The target is the FAD assembly factor SdhE from Piscirickettsiaceae: MTKMQDSETQQAWLNRTLFQCKRGNLETELLLVAYAPKLLTASKQQQTLFLKLLNESDQDLFYWLLPNSLAQRPSCSWIPEEYQTLIMDIRDNYLISTR

The starting binder was a nanobody of 126 residues: EVQLLESGGGEVQPGGSLRLSCAASGFTLSESIMSWYRQAPGKQREWVSTIFFSGITEYAESVKGRFTISRDNAKNTLYLQMSSLRAEDTAVYYCAAVRLAELLYKPPFEDAVEYWGQGTLVTVKP

Computed backbone of the complex, before any changes:
Amino acid sequence: MTKMQDSETQQAWLNRTLFQCKRGNLETELLLVAYAPKLLTASKQQQTLFLKLLNESDQDLFYWLLPNSLAQRPSCSWIPEEYQTLIMDIRDNYLISTR
Amino acid sequence: EVQLLESGGGEVQPGGSLRLSCAASGFTLSESIMSWYRQAPGKQREWVSTIFFSGITEYAESVKGRFTISRDNAKNTLYLQMSSLRAEDTAVYYCAAVRLAELLYKPPFEDAVEYWGQGTLVTVKP
């Protein structure tokens, strides 16, 4: 098979992914950077979804990751359905892992 | 206007069970981090349990294995199922809605609480 050694491939993948997490908005970057290491043990589908999320605009990522917490607002029309679980996981990972 | 209304408190024998409810109005409960706190007479309020955005739950060591936090999004209601109750569980129990933005600067969760309920009393008989 053409499989590369997993540890070398995983480290290279993580380093590139962490670079792609860099943002002009610090809060968005903190959430994304904290989450990326968890993807080393995730499915390829989850890894691909995260990379797709990283290609969304910085403005969208900011509003999806850091919503007004308690104000009434239109329901989930702001977060595409494919990202809703991932966004919740990113938020929760930061809050739990950095306590 | 945001309101949190606890119910389900009462008197119970040691080893008994109760289920507390917290009905939320004025916001969508699943879009907030929700917690239970309790305060025994003469003591500081203490954290009991939290349910996060994805449904992950955490518990204080003193209640792990005995209490279960959950929510019903259709009813916009938070629950605390308490079992194997002990005298030290006697307290006023509060539900709390916590702001994500404040937690990024890592205050104690209690300092990030935006709304508190009025509380419901749980008494575990001696």

The site combined helical surfaces of the target, mainly L26 to L31 and M88 to T98, with the adjoining R99 and a loop around L66 to A71. The binder's CDR2 lay against target M88, R91, D92, L95 and I96, while CDR3 reached across E27, L31, Y94, L95 and R99. Both CDR1 and CDR3 touched L70 in the target loop. Residues are numbered sequentially along each chain, without an antibody numbering scheme. All structures and outcomes here were computed, and none has been checked by experiment.

In simulations of the complex, the F109W design was predicted to bind far more favorably than the start. In CDR3, F109 had rested against target R99, and the tryptophan kept that contact while also reaching target L95. Binder F53 gained a contact with L95 too, although binder L104 lost one with target L66. The larger ring probably covered more of the hydrophobic surface near the end of the helix. This design became the running best.

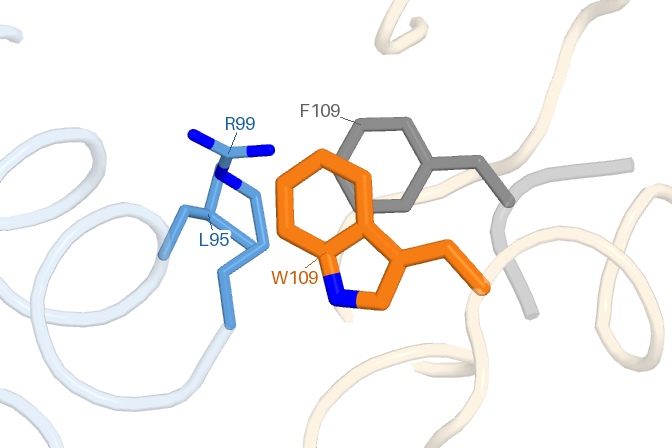
The F109W swap is shown with the old side chain in gray, the new one in orange, and target L95 and R99 in blue. Only one of the repeated predictions is pictured each time, with dashes for its possible hydrogen bonds; the text counts only contacts that most of the models share.

In this model, L100F appeared to leave the binder no better or worse at binding. Either side chain at this CDR3 position touched target L31, L66, R91 and L95, which suggests room for a ring but no reward for it. Elsewhere, binder E114 gained a hydrogen bond to target S69, and binder F53 lost contact with target L95. The running best kept L100.

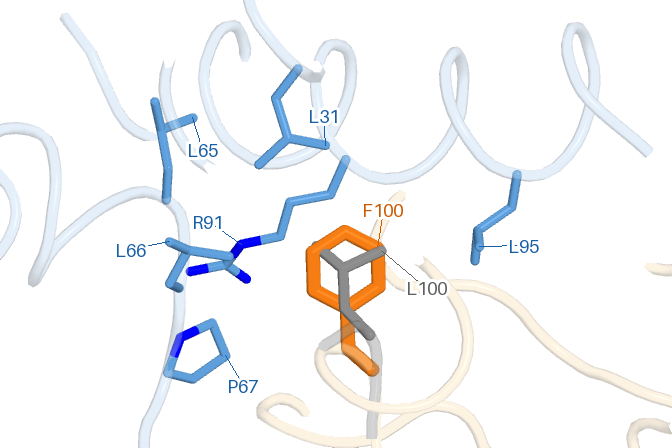
L100F is shown among target L31, L66, R91 and L95.

On a quick computational pass, Y105R seemed to hurt binding badly. In the running best, this CDR3 tyrosine lay against target L30, whereas the arginine design could not be placed reliably on the target. A flexible, charged side chain was probably a poor substitute for a ring beside leucine. The swap was dropped.

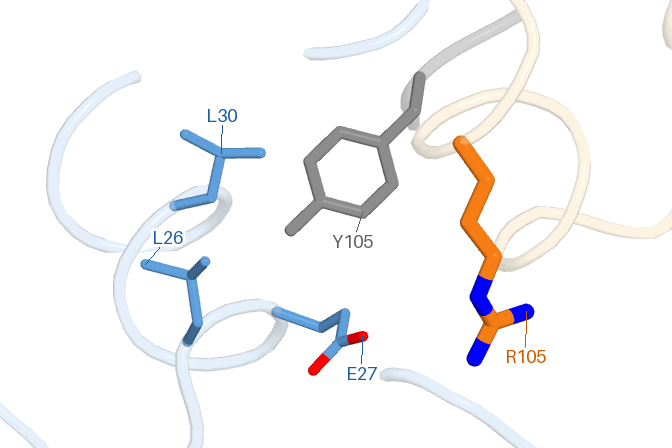
Y105R is overlaid on the earlier design's pose, beside target L26, E27 and L30.

As for F53L, the binder ended up with far worse predicted binding. F53 in CDR2 had contacted target M88, R91, D92 and L95, and its backbone hydrogen-bonded to D92. With leucine, no dependable arrangement of the complex emerged. Leucine is also hydrophobic, so the size and flat shape of the ring may have mattered for spanning these helical turns. F53 stayed.

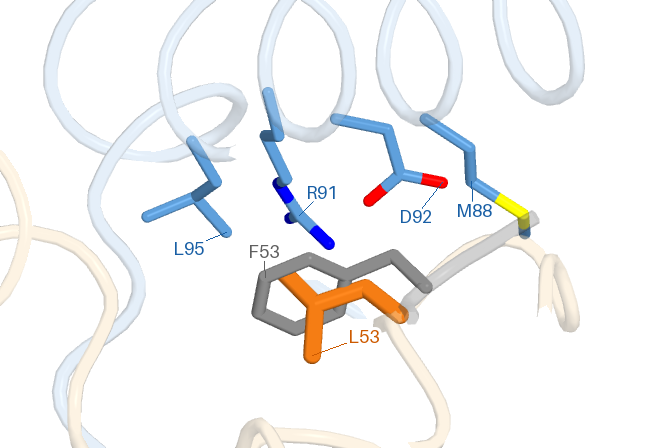
F53L is overlaid on the earlier design's pose, with target M88, R91, D92 and L95.

In simulations, the Y115N design was predicted to bind more favorably than the running best. Y115 in CDR3 had leaned on target L70, which the asparagine only grazed. Meanwhile, the binder's own R99 came into contact with target N68 and hydrogen-bonded to it. Removing the bulky ring may have let the target loop settle differently against CDR3, so giving up a contact need not be a loss. Y115N joined F109W in the running best.

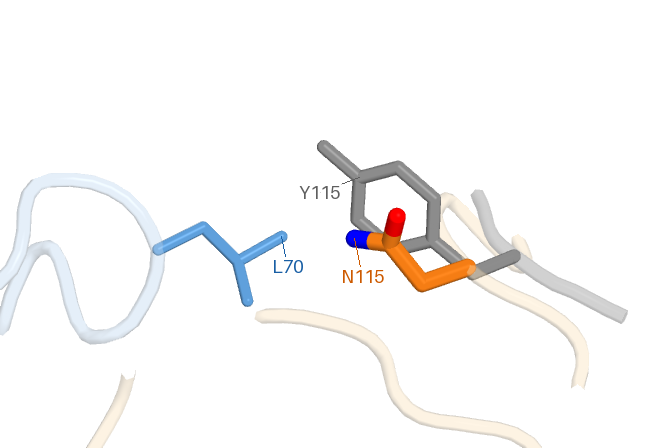
Y115N is shown next to target L70.

In this model, F52W appeared to leave the binder much worse at binding. F52 in CDR2 had nestled against target D92, L95 and I96, but the placement of the tryptophan design was uncertain. The same enlargement that helped at binder position 109 probably overfilled an already snug space here, and it was not kept.

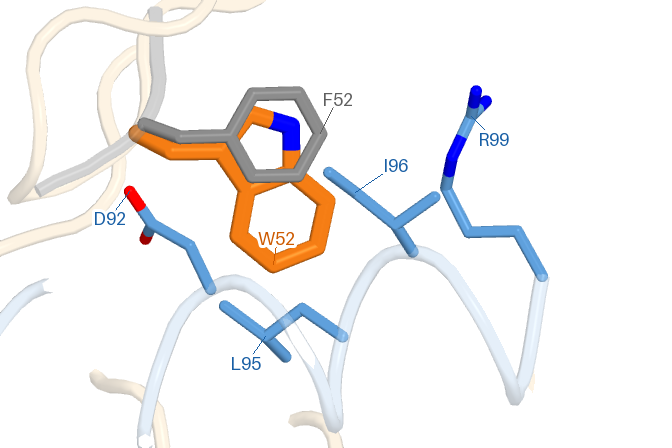
F52W is overlaid on the earlier design's pose, near target D92, L95, I96 and R99.

A quick prediction for E31L suggested that it was binding-neutral. This CDR1 position touched target P67 and S69 with either side chain. The leucine design lost a backbone hydrogen bond to S69, along with the packing of binder R99 against target N68. A nonpolar side chain beside proline may have offset those losses. The running best retained E31.

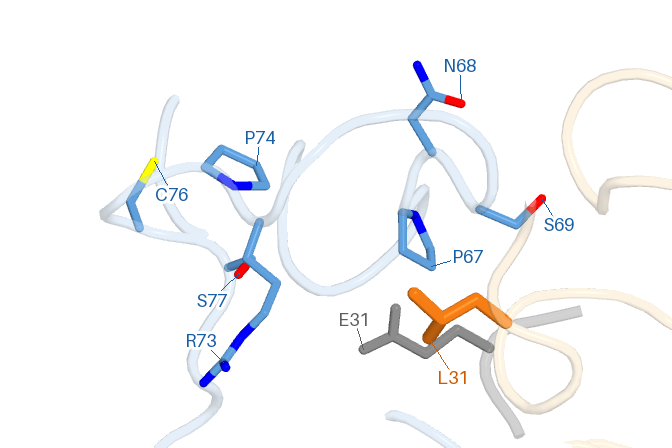
E31L is shown with nearby target residues, including P67, N68, S69 and P74.

With L104D, the binder ended up binding far worse in the model. L104 in CDR3 had sat among target E27, L31, L66 and Y94, with a backbone hydrogen bond to Y94. The aspartate design found no convincing position. The swap would put a negative charge in a largely hydrophobic patch, next to an acidic residue, which likely explains the result. L104 was kept.

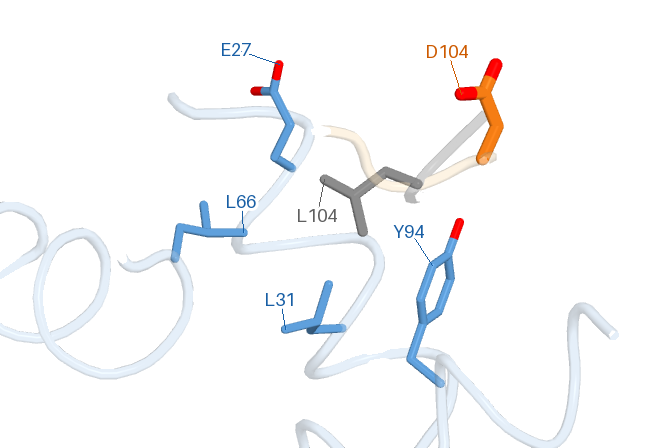
L104D is shown among target E27, L31, L66 and Y94.

The simulated S54R design was predicted to bind far less favorably than the running best. S54 in CDR2 had hydrogen-bonded to target D92 through both backbone and side chain, and arginine left the complex poorly defined. Although arginine can pair with aspartate, it was probably too long for this close arrangement. The swap was set aside.

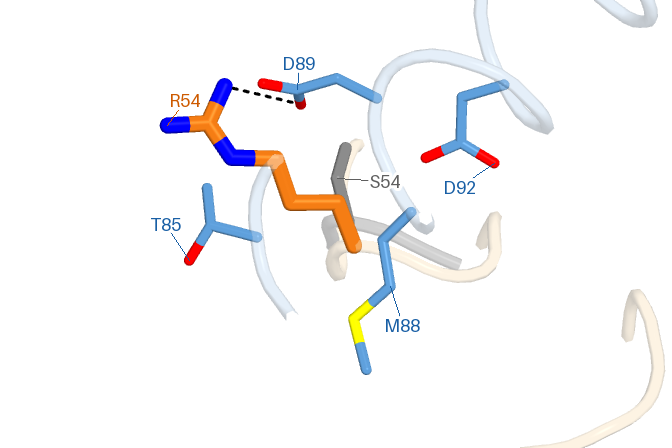
S54R is shown beside target T85, M88, D89 and D92.

In this model, L103W appeared to make the binder much worse at binding. L103 in CDR3 had touched target L95. The tryptophan touched both L95 and target R99, and binder Y105 gained a contact with target E27. However, CDR1 lost ground on the target loop: binder F27 left L70, binder E31 stopped packing against S69, and binder S32 lost its hydrogen bond to S69. The added bulk may have shifted the binder, at a cost that outweighed the local gain. L103 stayed.

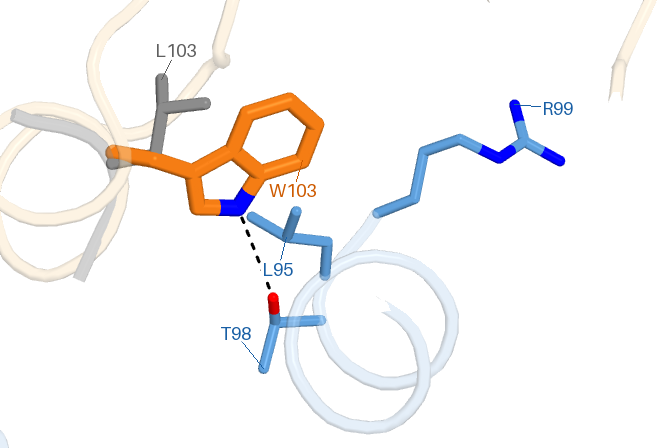
L103W is shown with target L95, T98 and R99.

On a quick pass through the model, W109L seemed to hurt binding severely. The tryptophan had covered target L95 and R99, whereas leucine made no consistent contact. Binder E31, S32 and R99 also lost interactions with N68 or S69 in the target loop. Together with the earlier phenylalanine comparison, this suggested that position 109 needed the reach of a large ring. W109 was retained.

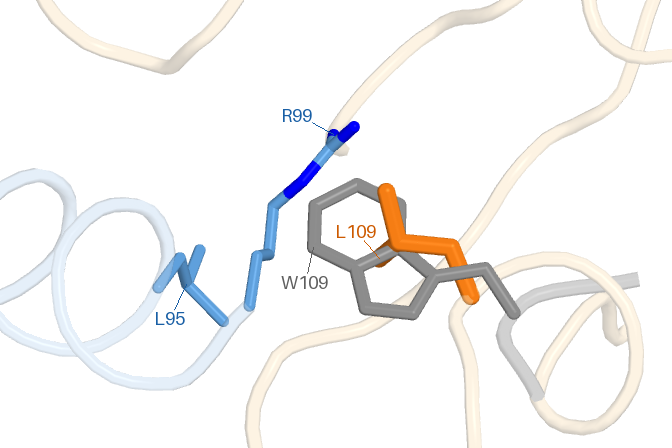
W109L is shown beside target L95 and R99.

As for F53L, tried again now that Y115N was present, predicted binding ended up far worse. The phenylalanine had still been lying across target M88, R91, D92 and L95, and the leucine design again could not be positioned with confidence. The change in CDR3 had apparently not eased the need for this ring, so F53 remained.

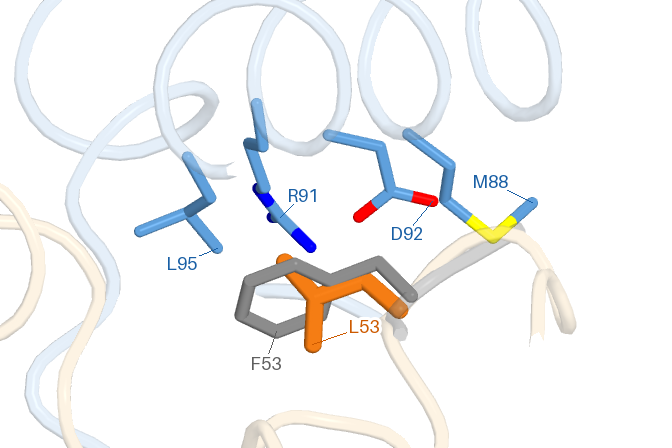
The repeated F53L swap is overlaid on the earlier design's pose, with target M88, R91, D92 and L95.

In simulations, the design with R99E in the binder's CDR3 was predicted to bind more favorably than the running best. The arginine had touched target N68 and L70 and hydrogen-bonded to N68. Glutamate instead lay against target S69, hydrogen-bonding to both its backbone and its side chain. A carboxylate can accept bonds from an amide and a hydroxyl together, which may have steadied the loop.

Other contacts shifted too. Binder E31 reached target P74 and the backbone of S75, and framework residue W47 met target R99. In exchange, binder F27 left target L70, binder S32 lost its bond to target S69, and binder F53 stopped packing against target D92. R99E was carried forward with F109W/Y115N.

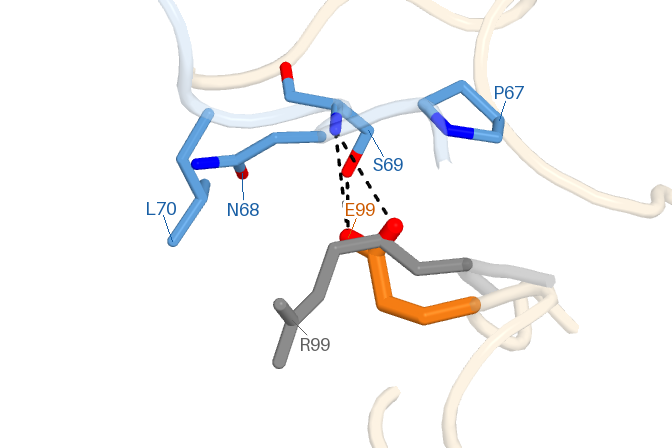
The binder's R99E swap is shown beside target P67, N68, S69 and L70.

In this model, E99S appeared to leave the binder far worse at binding. Serine held no lasting contact where glutamate had gripped target S69, probably because it was too short. Binder T28 also lost its backbone bond with S69, and binder E31 no longer packed against target S69 or P74. A new salt bridge from E31 to target R73 and renewed packing of binder F53 against target D92 did not compensate. E99 stayed.

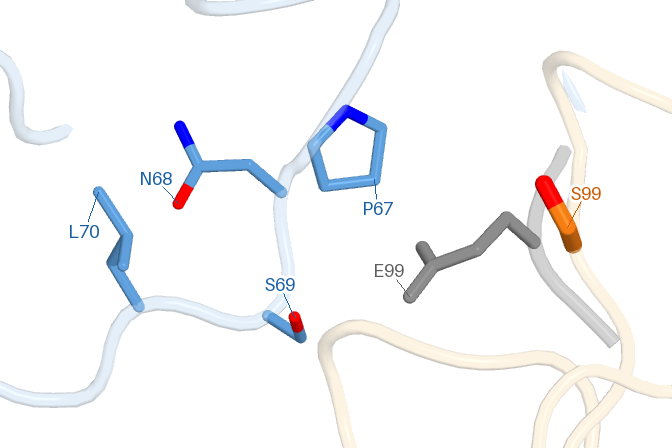
E99S is shown beside target P67, N68, S69 and L70.

A quick prediction for E58V pointed to a large loss of binding. E58 in CDR2 had formed a salt bridge with target R99, and the valine design gave no trustworthy complex. Valine is short and uncharged, so loss of that charge pairing was the likely cause. The swap was not adopted.

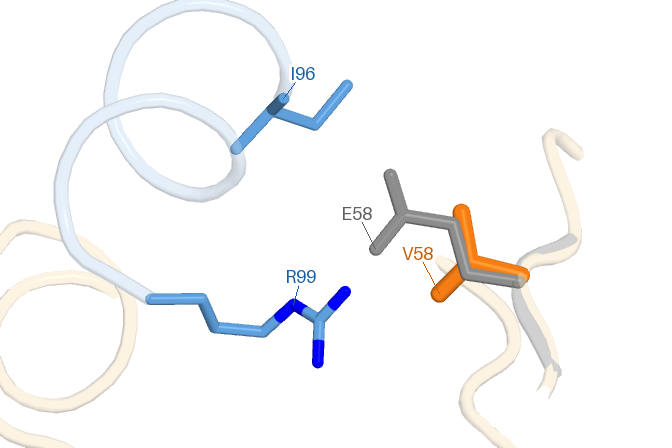
E58V is overlaid on the earlier design's pose, near target I96 and R99.

With S54G, the binder ended up with much worse computed binding. Serine had held target D92 through backbone and hydroxyl, while the glycine design had no well-defined placement. Glycine removes the hydroxyl and loosens the backbone. Since arginine had also fared poorly, the position seemed to need both small size and a side-chain hydrogen bond. S54 was kept.

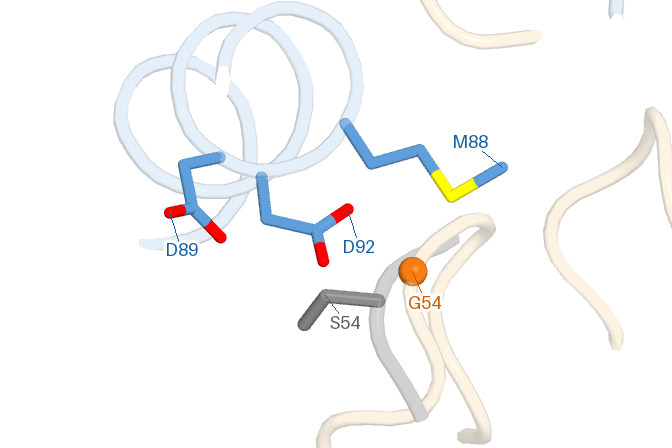
S54G is overlaid on the earlier design's pose, near target M88, D89 and D92.

In simulations, the F53D design was predicted to bind far less favorably than the running best. F53 now touched target P67, M88, R91 and L95, with its backbone still bonded to D92, and the aspartate design could not be seated reliably. Aspartate would remove the ring's nonpolar surface and bring a negative charge near D92. As with leucine, the missing ring was a plausible cause, and F53 stayed.

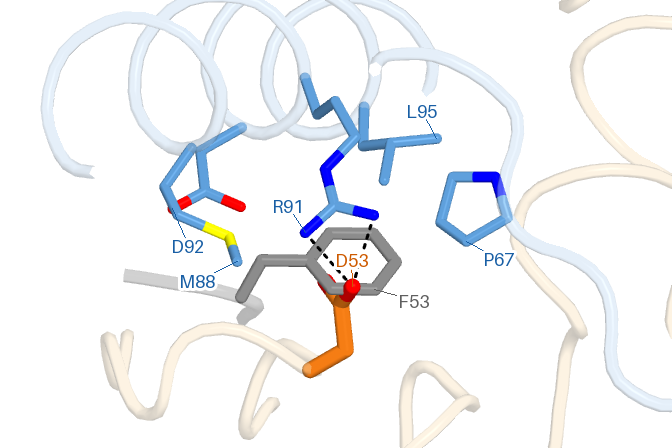
F53D is shown among target P67, M88, R91, D92 and L95.

In this model, E99H appeared to leave the binder much worse at binding. Histidine still touched target S69 but did not reproduce glutamate's hydrogen bonds. As with serine, binder T28 lost its backbone bond with S69, and binder E31 lost its packing against target S69 and P74. Reaching the loop was apparently not enough without the carboxylate, so E99 remained.

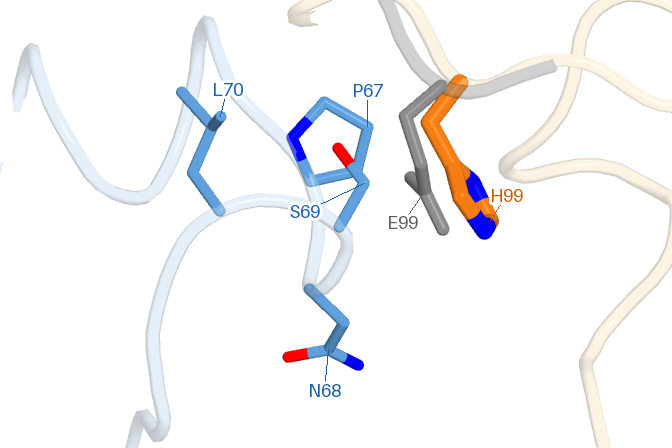
E99H is shown beside target P67, N68, S69 and L70.

The best design overall was F109W/Y115N/R99E, which had a confidently modelled interface and was predicted to bind far better than the start: EVQLLESGGGEVQPGGSLRLSCAASGFTLSESIMSWYRQAPGKQREWVSTIFFSGITEYAESVKGRFTISRDNAKNTLYLQMSSLRAEDTAVYYCAAVELAELLYKPPWEDAVENWGQGTLVTVKP

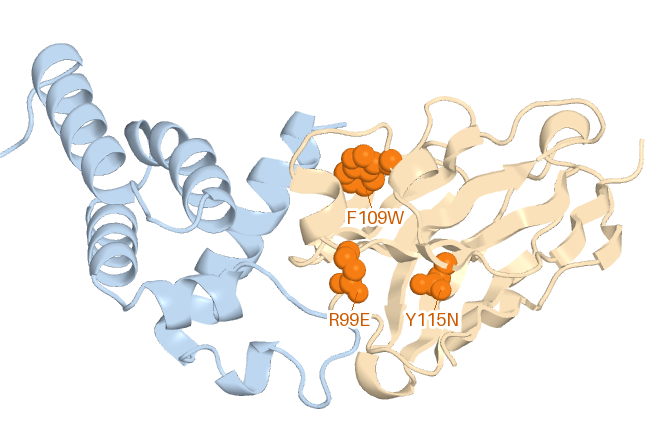
The whole final complex is shown with the target in pale blue, the binder in pale orange, and the side chains changed by F109W/Y115N/R99E as orange spheres.

The predictions favored a binder that covered the target helix around L95 with closely fitted hydrophobic side chains: phenylalanine at binder positions 52 and 53, leucine at 103, tryptophan at 109, and either leucine or phenylalanine at 100. Beside these, binder L104 and Y105 suited the patch around target L30, L31 and Y94. The favored polar partners were binder S54 for target D92, binder E58 for target R99, and binder E99 for target S69. Asparagine was preferred to tyrosine at binder position 115, while position 31 accepted glutamate or leucine.

In the binder, the predictions argued against extra bulk at 52, 54 or 103, smaller side chains at 53 or 109, aspartate at 104 and arginine at 105. They also disfavored giving up the hydroxyl at 54 or the carboxylates at 58 and 99.